# Reshaping a minibinder for FliW

FliW is a flagellar assembly factor, here from the Bacillaceae. The site in question is a patch of aromatic and aliphatic side chains bordered by acidic loops.

Target sequence: MHIETKYHGTVTVTNEQCLQFNNGIPSFEEEKTFALLPFGEEATPFYILQSTNEPGLAFVVMTPFTFFPDYEAKLSDQTVEDLAIADPAEVQLLVILTLKDTLQASTANLRGPIVVNTRTREAKQIALTETDYHTRHPLEAAQPAGQKGE

Starting binder, 87 residues: QEEEEEKEKRELRRELEELIEEIEEEIEEGDEDDDEEKERKKRLVKQIKRFMRENKNLDKPILILLILLMRYARSRGSLAKRKIYAR

This is the structural model for those sequences.
């Protein structure tokens, strides 16, 4: 499938790169399908979550564990049911970044992760409860995993 | 206003280019990493440099993302197995 993207022009995406958001993302409820685009051939913690229908709608997302090694997400029973999660190994977590004009002003939304069932390719942005995580965690203070000795 | 925006973009791009050069020197001079890690770093740097060549008018948020990617490449971090906690 060919889609128009915000940052890469026209790209070809596979079904495995597409995520189904059955109720969309908050504030974008009409957008049901997003492509999860890697930044290149080498695996990195960063991706572009690109609407397949709206070229100007894309989010920069990352795997949170690389920069926040103690990150934990407790999924509600409703979320597990909604995404048909049968095994914890099926779950992928991504967090949306708000990138500003400086790294110091840039943040990660650790309170509102995107939960992906890698088996079904269904996804949902949730809001964590009973947590100290915030929607605007500074990226400048984050430490990539393994940077400092244990 | 537009001149200030372009100046800020040029400064970020220069900062990114300097960071890339530092990392390339560290790869060649450092013996701290094993061969697989050195090759991983080289491939990441190569793909970022290609992206920059193909996209000469990057906005500031994307330049910040590329700086984060280079900080990731410089670290010994890997794509760690995630800690998923259900119930």
């Amino acid at each position: 499938m060919h889609i128009e993207t915000k940052y890469h022009g026209t790209v070809t995406v596979t079904n495995e790169q597409c995520l189904q958001f059955n109720n969309g993302i908050p504030s974008f409820e009409e957008e049901k399908t997003f492509a999860l685009l890697p930044f290149g051939e080498e695996a990195t913690p960063f991706y572009i979550l690109q609407s397949t229908n709206e070229p100007g709608l894309a989010f920069v997302v990352m795997t949170p564990f690389t920069f926040f090694p103690d990150y934990e997400a407790k999924l509600s029973d409703q979320t597990v049911e909604d995404l048909a999660i049968a095994d914890p190994a099926e779950v992928q977590l991504l967090v949306i970044l708000t990138l500003k004009d400086t790294l110091q002003a840039s943040t990660a939304n650790l309170r509102g992760p995107i939960v992906v069932n890698t088996r079904t390719r269904e996804a949902k942005q949730i809001a964590l409860t009973e947590t100290d995580y915030h929607t605007r965690h500074p990226l400048e203070a984050a430490q990539p995993a393994g940077q400092k000795g244990e | 206003q537009e001149e200030e925006e372009e100046k800020e973009k040029r400064e970020l791009r220069r900062e990114l280019e300097e960071l890339i050069e530092e990392i390339e020197e560290e790869i060649e001079e450092g013996d701290e990493d094993d061969d697989e890690e050195k090759e991983r770093k080289k491939r990441l740097v190569k793909q970022i440099k290609r992206f920059m060549r193909e996209n000469k008018n990057l906005d500031k948020p994307i330049l910040i993302l590329l700086i984060l990617l280079m900080r990731y490449a410089r670290s010994r971090g890997s794509l760690a197995k995630r800690k998923i906690y259900a119930r």

The binder's third helix lies across FliW's Phe39, Phe46 and Leu103, while its second meets FliW's Gly40–Glu42 loop. Below, residues belong to the binder unless assigned to FliW.

All structures, and all verdicts on binding, are computed rather than measured. Each candidate is made from, and compared with, the best design so far: the template.

## Aspartate in place of Gln47

Q: Is this substitution predicted to let the binder engage FliW more strongly?

A: Yes, more strongly, and it enters the template. Like glutamine, this second-helix aspartate hydrogen-bonds to the backbone of FliW's Glu41 and Glu42. A short carboxylate may suit those backbone amides well enough to offset the nearby negative charge.

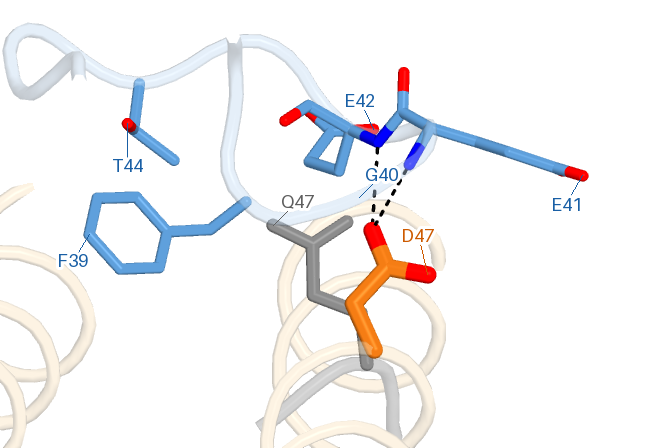
Aspartate (orange) in place of Gln47 (gray), beside FliW's Gly40, Glu41 and Glu42 (blue). The close-ups each come from a single predicted structure, whose polar contacts are dashed; the text follows the consensus of the predictions, so the two can differ.

## Tyrosine in place of Leu66, glutamate in place of Leu79

Q: Where does this candidate stand against the template in predicted binding?

A: Far behind, with no reliable placement on FliW. Leu66, in the third helix, rests against FliW's Phe39, and loop residue Leu79 against FliW's Ala145 and Gly146. Added bulk or added charge could be responsible.

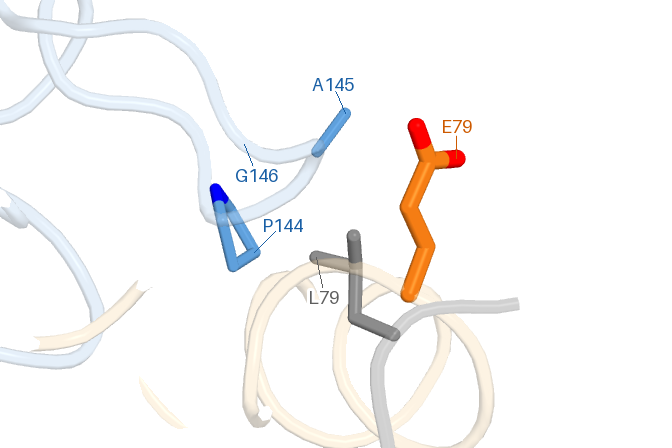
Glutamate in place of Leu79, overlaid on the template's pose near FliW's Ala145 and Gly146.

## Arginine in place of Glu8, methionine in place of Phe51 and Leu66, threonine in place of Leu79

Q: Do these substitutions strengthen or weaken the modelled complex?

A: They strengthen it, and all four carry forward. Arg8, in the first helix, gains a hydrogen bond to the backbone of FliW's Asp101. Both methionines keep contact with FliW's Phe39, while Thr79 gives up leucine's contacts. Positive charge near an acidic loop plausibly helps, but no substitution can be credited alone.

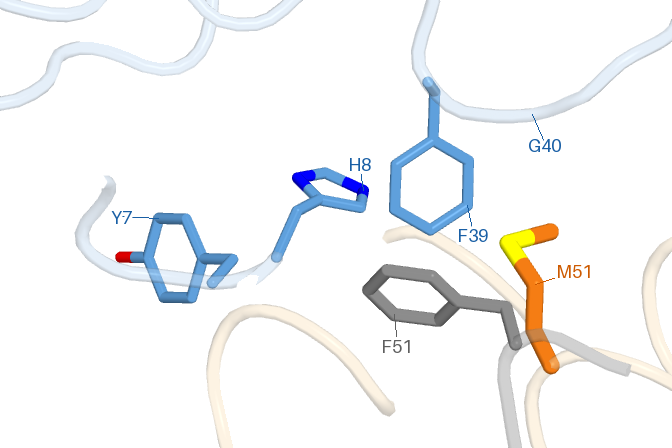
Methionine in place of Phe51, with FliW's His8, Phe39 and Gly40.

## Glutamine in place of Arg43, glutamate in place of Lys60, histidine in place of Ile64, serine in place of Leu65

Q: Should we expect a tighter hold on FliW?

A: No, a far weaker one, without a dependable binding pose. In the template, Arg43 and Lys60 form salt bridges to FliW's Glu42 and Asp101, while Ile64 and Leu65 cover hydrophobic surface. Removing both kinds of interaction probably costs too much.

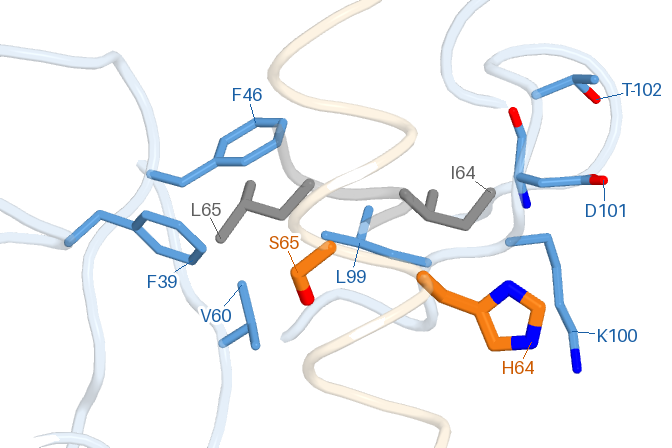
Histidine in place of Ile64 and serine in place of Leu65, near FliW's Phe39, Phe46 and Leu99.

## Valine in place of Asp47, leucine in place of Ser75

Q: How does predicted binding compare with the template's?

A: It falls behind. Valine's side chain cannot make aspartate's hydrogen bonds to the FliW backbone, a likely cost. Leu75, just past the third helix, adds contact with FliW's Gln147, but its separate effect is unknown.

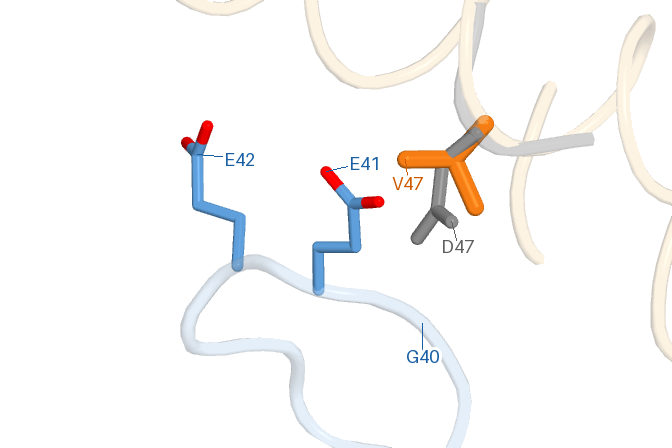
Valine in place of Asp47, beside FliW's Gly40, Glu41 and Glu42.

## Asparagine in place of Ile64, methionine in place of Arg71

Q: Does this third-helix pair strengthen or weaken the computed complex?

A: It weakens it. Asn64 hydrogen-bonds to the backbone of FliW's Lys100 and Asp101 but loses isoleucine's contact with FliW's Leu99. Met71 only grazes FliW's Leu103, where arginine rests. The new bonds apparently do not repay the lost packing.

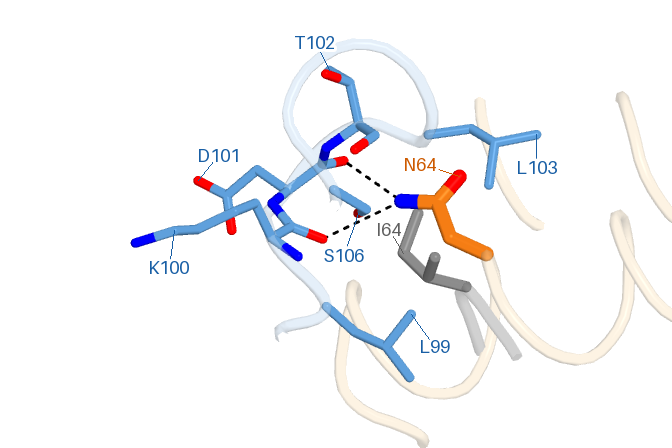
Asparagine in place of Ile64, against FliW's Leu99–Leu103 stretch.

## Arginine in place of Leu68

Q: Will the modelled binder engage FliW more strongly?

A: No, much less strongly, and its position becomes uncertain. Leu68 sits midway along the third helix, among FliW's Phe46, Phe67 and Leu103. Arginine would presumably bury a charge in these oily surroundings.

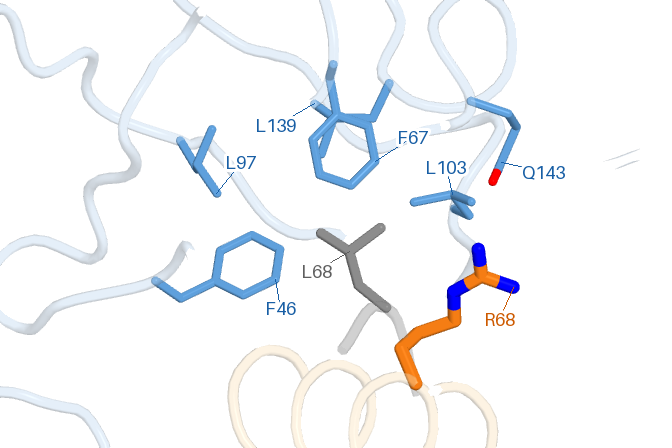
Arginine in place of Leu68, among FliW's Phe46, Phe67 and Leu103.

## Lysine in place of Leu12

Q: Where does this candidate rank in expected binding?

A: Behind the template. First-helix Leu12 just brushes FliW's Asp101, and lysine finds no lasting partner. Arg8, Leu44 and Leu68 each lose some packing, so the effect may be indirect.

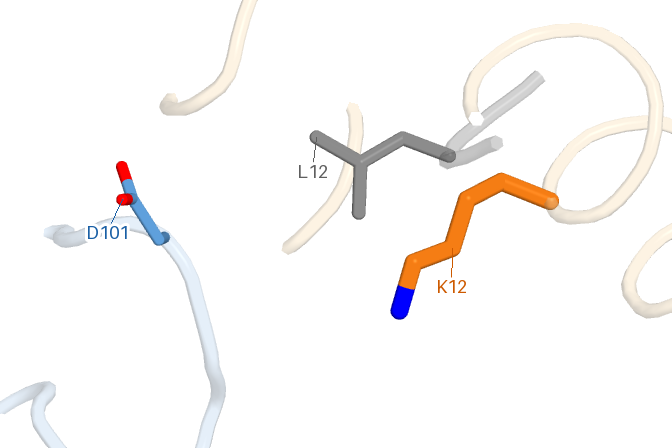
Lysine in place of Leu12, near FliW's Asp101.

## Isoleucine in place of Leu65

Q: Does this isomer strengthen or weaken the predicted complex?

A: It weakens it. Isoleucine retains FliW's Phe39, Phe46 and Val60 and adds its Leu99, but Ile64 loses that same leucine and Leu68 loses FliW's Phe67. Branching nearer the backbone may disturb the neighbours' fit.

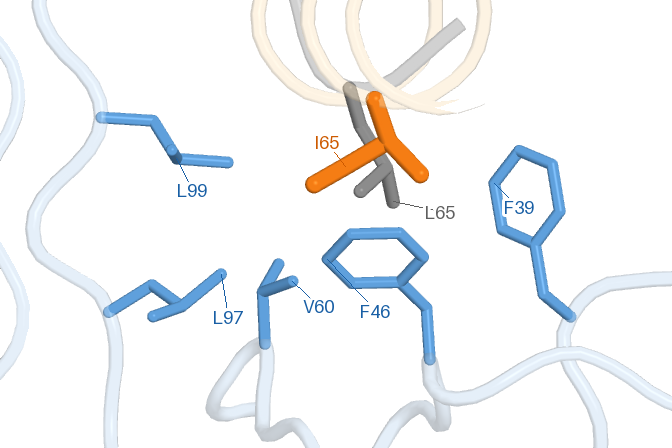
Isoleucine in place of Leu65, with FliW's Phe39, Phe46, Val60 and Leu99.

## Histidine in place of Asp47

Q: Is histidine expected to tighten binding?

A: No, it loosens it. The ring touches FliW's Glu41, but aspartate's backbone hydrogen bonds disappear. This suggests that the loop prefers a compact hydrogen-bond acceptor, even a negatively charged one.

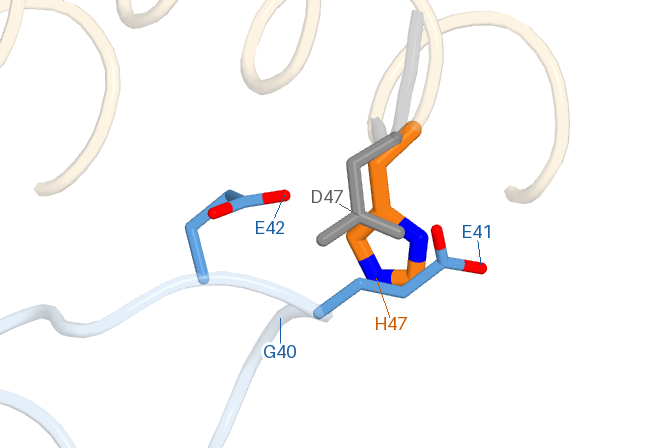
Histidine in place of Asp47, beside FliW's Gly40, Glu41 and Glu42.

## Tyrosine in place of Ile64

Q: Where does tyrosine leave the candidate in computed binding?

A: Far behind the template, with no convincing docked arrangement. Ile64 fits against FliW's Leu99, Asp101 and Thr102, a loop that may lack room for a large ring.

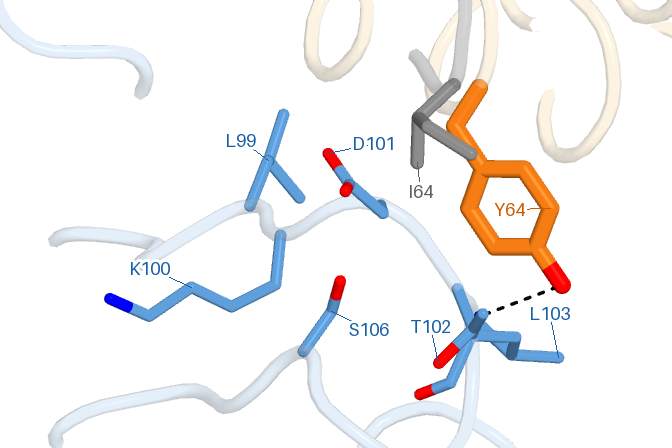
Tyrosine in place of Ile64, near FliW's Leu99, Asp101 and Thr102.

## Leucine in place of Gly30, arginine in place of Ser75

Q: Do these loop substitutions strengthen or weaken the modelled complex?

A: They strengthen it, and both join the template. Where serine touches FliW's Pro144, Arg75 reaches FliW's Phe67 and hydrogen-bonds to its Ala142 backbone. Leu30 has no consistent contact with FliW but might affect the binder's fold, so the credit belongs to the pair.

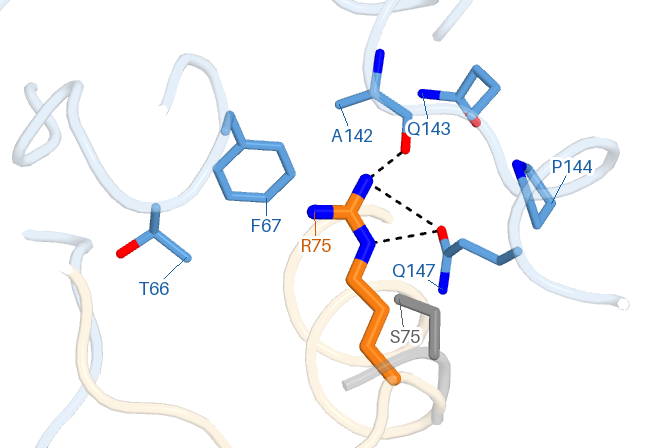
Arginine in place of Ser75, with FliW's Phe67, Ala142 and Pro144.

## Tyrosine in place of Arg8, asparagine in place of Asp47, histidine in place of Arg75, isoleucine in place of Tyr85

Q: Is this candidate predicted to engage FliW more strongly?

A: No, far less strongly. Tyr8 loses the hydrogen bond to FliW's Asp101, while Asn47 and His75 move their backbone bonds to FliW's Gly40 and Ala145. Ile85 loses tyrosine's faint contacts. The damage may accumulate across these sites.

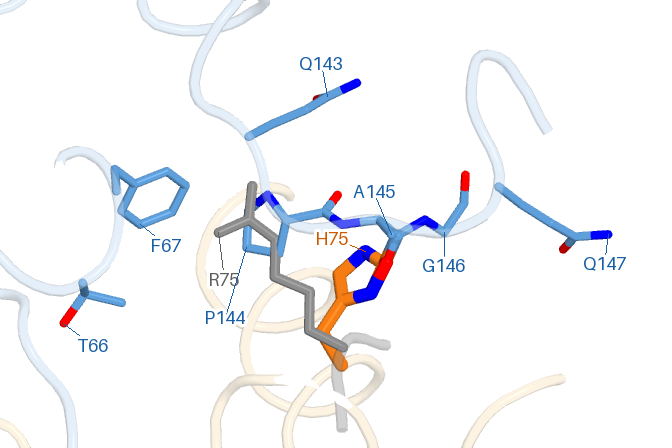
Histidine in place of Arg75, near FliW's Phe67, Pro144 and Ala145.

## Valine in place of Leu44

Q: How does this candidate place in predicted binding?

A: Behind the template. Leu44, in the second helix, leans on FliW's Glu42, which valine scarcely reaches. Side-chain length seems to matter here.

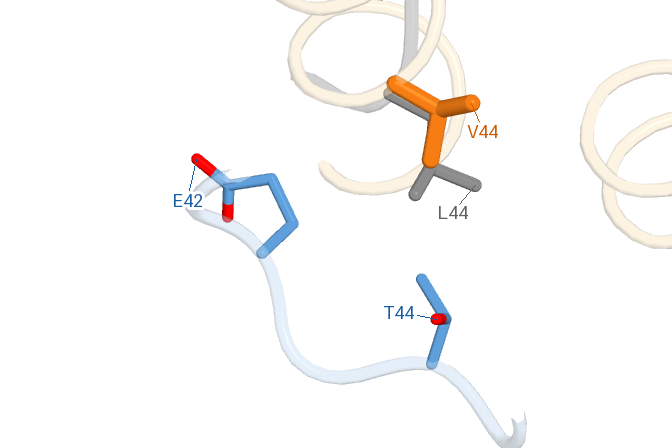
Valine in place of Leu44, beside FliW's Glu42 and Thr44.

## Methionine in place of Ile62

Q: Does methionine strengthen or weaken the computed complex?

A: It weakens it. Both side chains meet FliW's Tyr7 and Phe39 from early in the third helix, but the binder shifts and Arg50 loses its salt bridge to FliW's Glu41. The stiffer isoleucine may hold the alignment better.

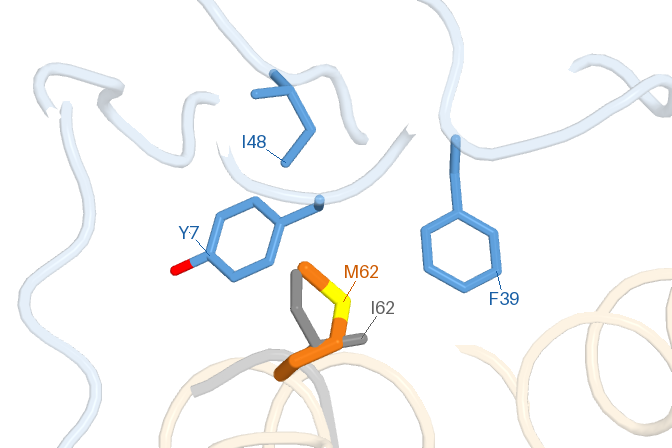
Methionine in place of Ile62, with FliW's Tyr7 and Phe39.

## Methionine in place of Ile62, lysine in place of Arg74, leucine in place of Arg75, arginine in place of Lys83

Q: Should this combination bind more strongly in the model?

A: No, less strongly. Leu75 lacks arginine's bond to FliW's Ala142, Arg83 leaves FliW's Glu72, and Lys74 drops a marginal contact. Met62 is unfavourable alone, so the others' share is unclear.

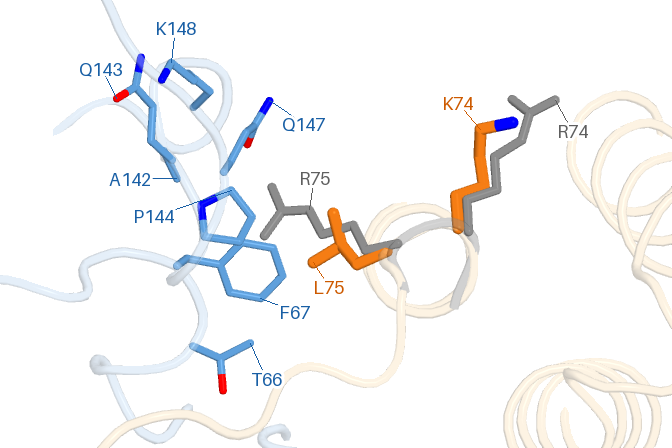
Leucine in place of Arg75 and lysine in place of Arg74, near FliW's Ala142, Pro144 and Lys148.

## Lysine in place of Arg75

Q: Where does this candidate stand in expected binding?

A: About level with the template, which keeps arginine. Lysine touches FliW's Pro144 instead of its Phe67 and Ala142. Arginine's particular contacts therefore seem dispensable, and a long, positive side chain may suffice.

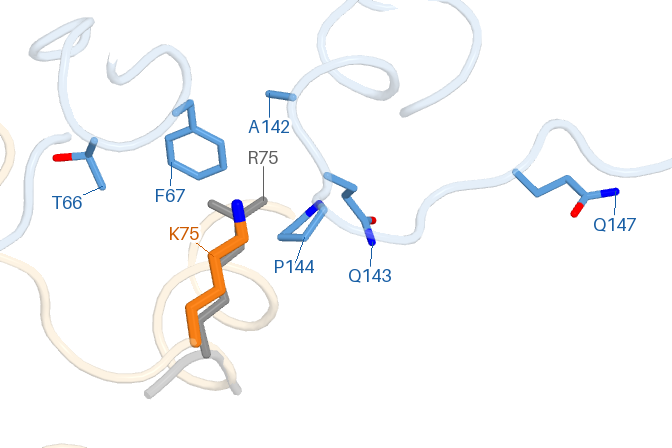
Lysine in place of Arg75, with FliW's Phe67, Ala142 and Pro144.

## Glutamate in place of Asp47, Arg50 and Arg87, glutamine in place of Met66

Q: Do these substitutions strengthen or weaken the predicted complex?

A: They weaken it greatly, leaving no trustworthy pose. Glu50 replaces a salt-bridge partner of FliW's Glu41 with a like charge, Glu47 lengthens a hydrogen-bonding side chain, and Gln66 brings polarity to FliW's Phe39. Any of these could hurt, while the terminal Arg87 has little contact to lose.

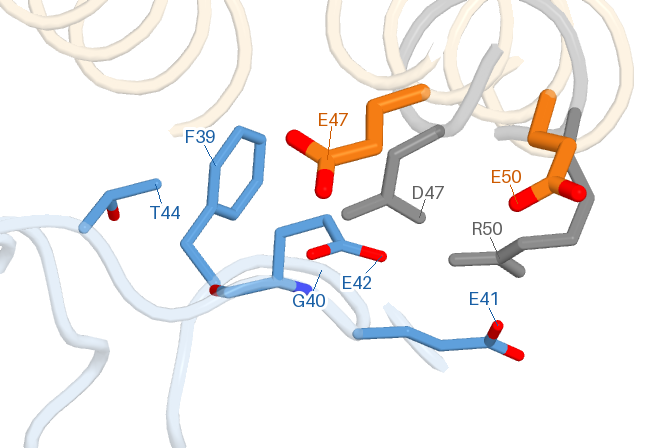
Glutamate in place of Asp47 and Arg50, overlaid on the template's pose beside FliW's Gly40–Glu42 loop.

## The resulting design

The best design is the template that gains Leu30 and Arg75, on top of Arg8, Asp47, Met51, Met66 and Thr79. Its predicted binding is far better than the starting binder's, and its interface is modelled with confidence.

Final sequence: QEEEEEKRKRELRRELEELIEEIEEEIEELDEDDDEEKERKKRLVKDIKRMMRENKNLDKPILILMILLMRYARRRGSTAKRKIYAR

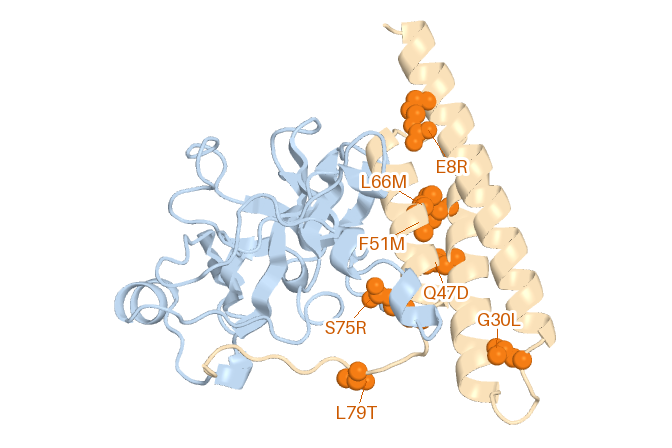
The final complex, with FliW pale blue, the binder pale orange and substituted side chains as orange spheres.

## What FliW wants from a binder

The predictions favor a hydrophobic third helix with closely fitted shapes: isoleucine at 62 and 64 and leucine at 65 and 68. Leu69 and Tyr72 extend that surface, though neither is varied here.

At FliW's Gly40–Glu42 loop, they favor a short hydrogen-bond acceptor at binder position 47 and leucine's reach at 44. Arg8, Arg43, Arg50 and Lys60 face FliW's acidic loops, although the support for each comes only from combined substitutions. Position 75 accepts arginine or lysine.

The predictions argue against charge at 68, a bulky ring at 64, losing Asp47's backbone hydrogen bonds, and probably turning the positive rim acidic. Even conservative hydrophobic swaps at 44, 62 and 65 lower predicted binding.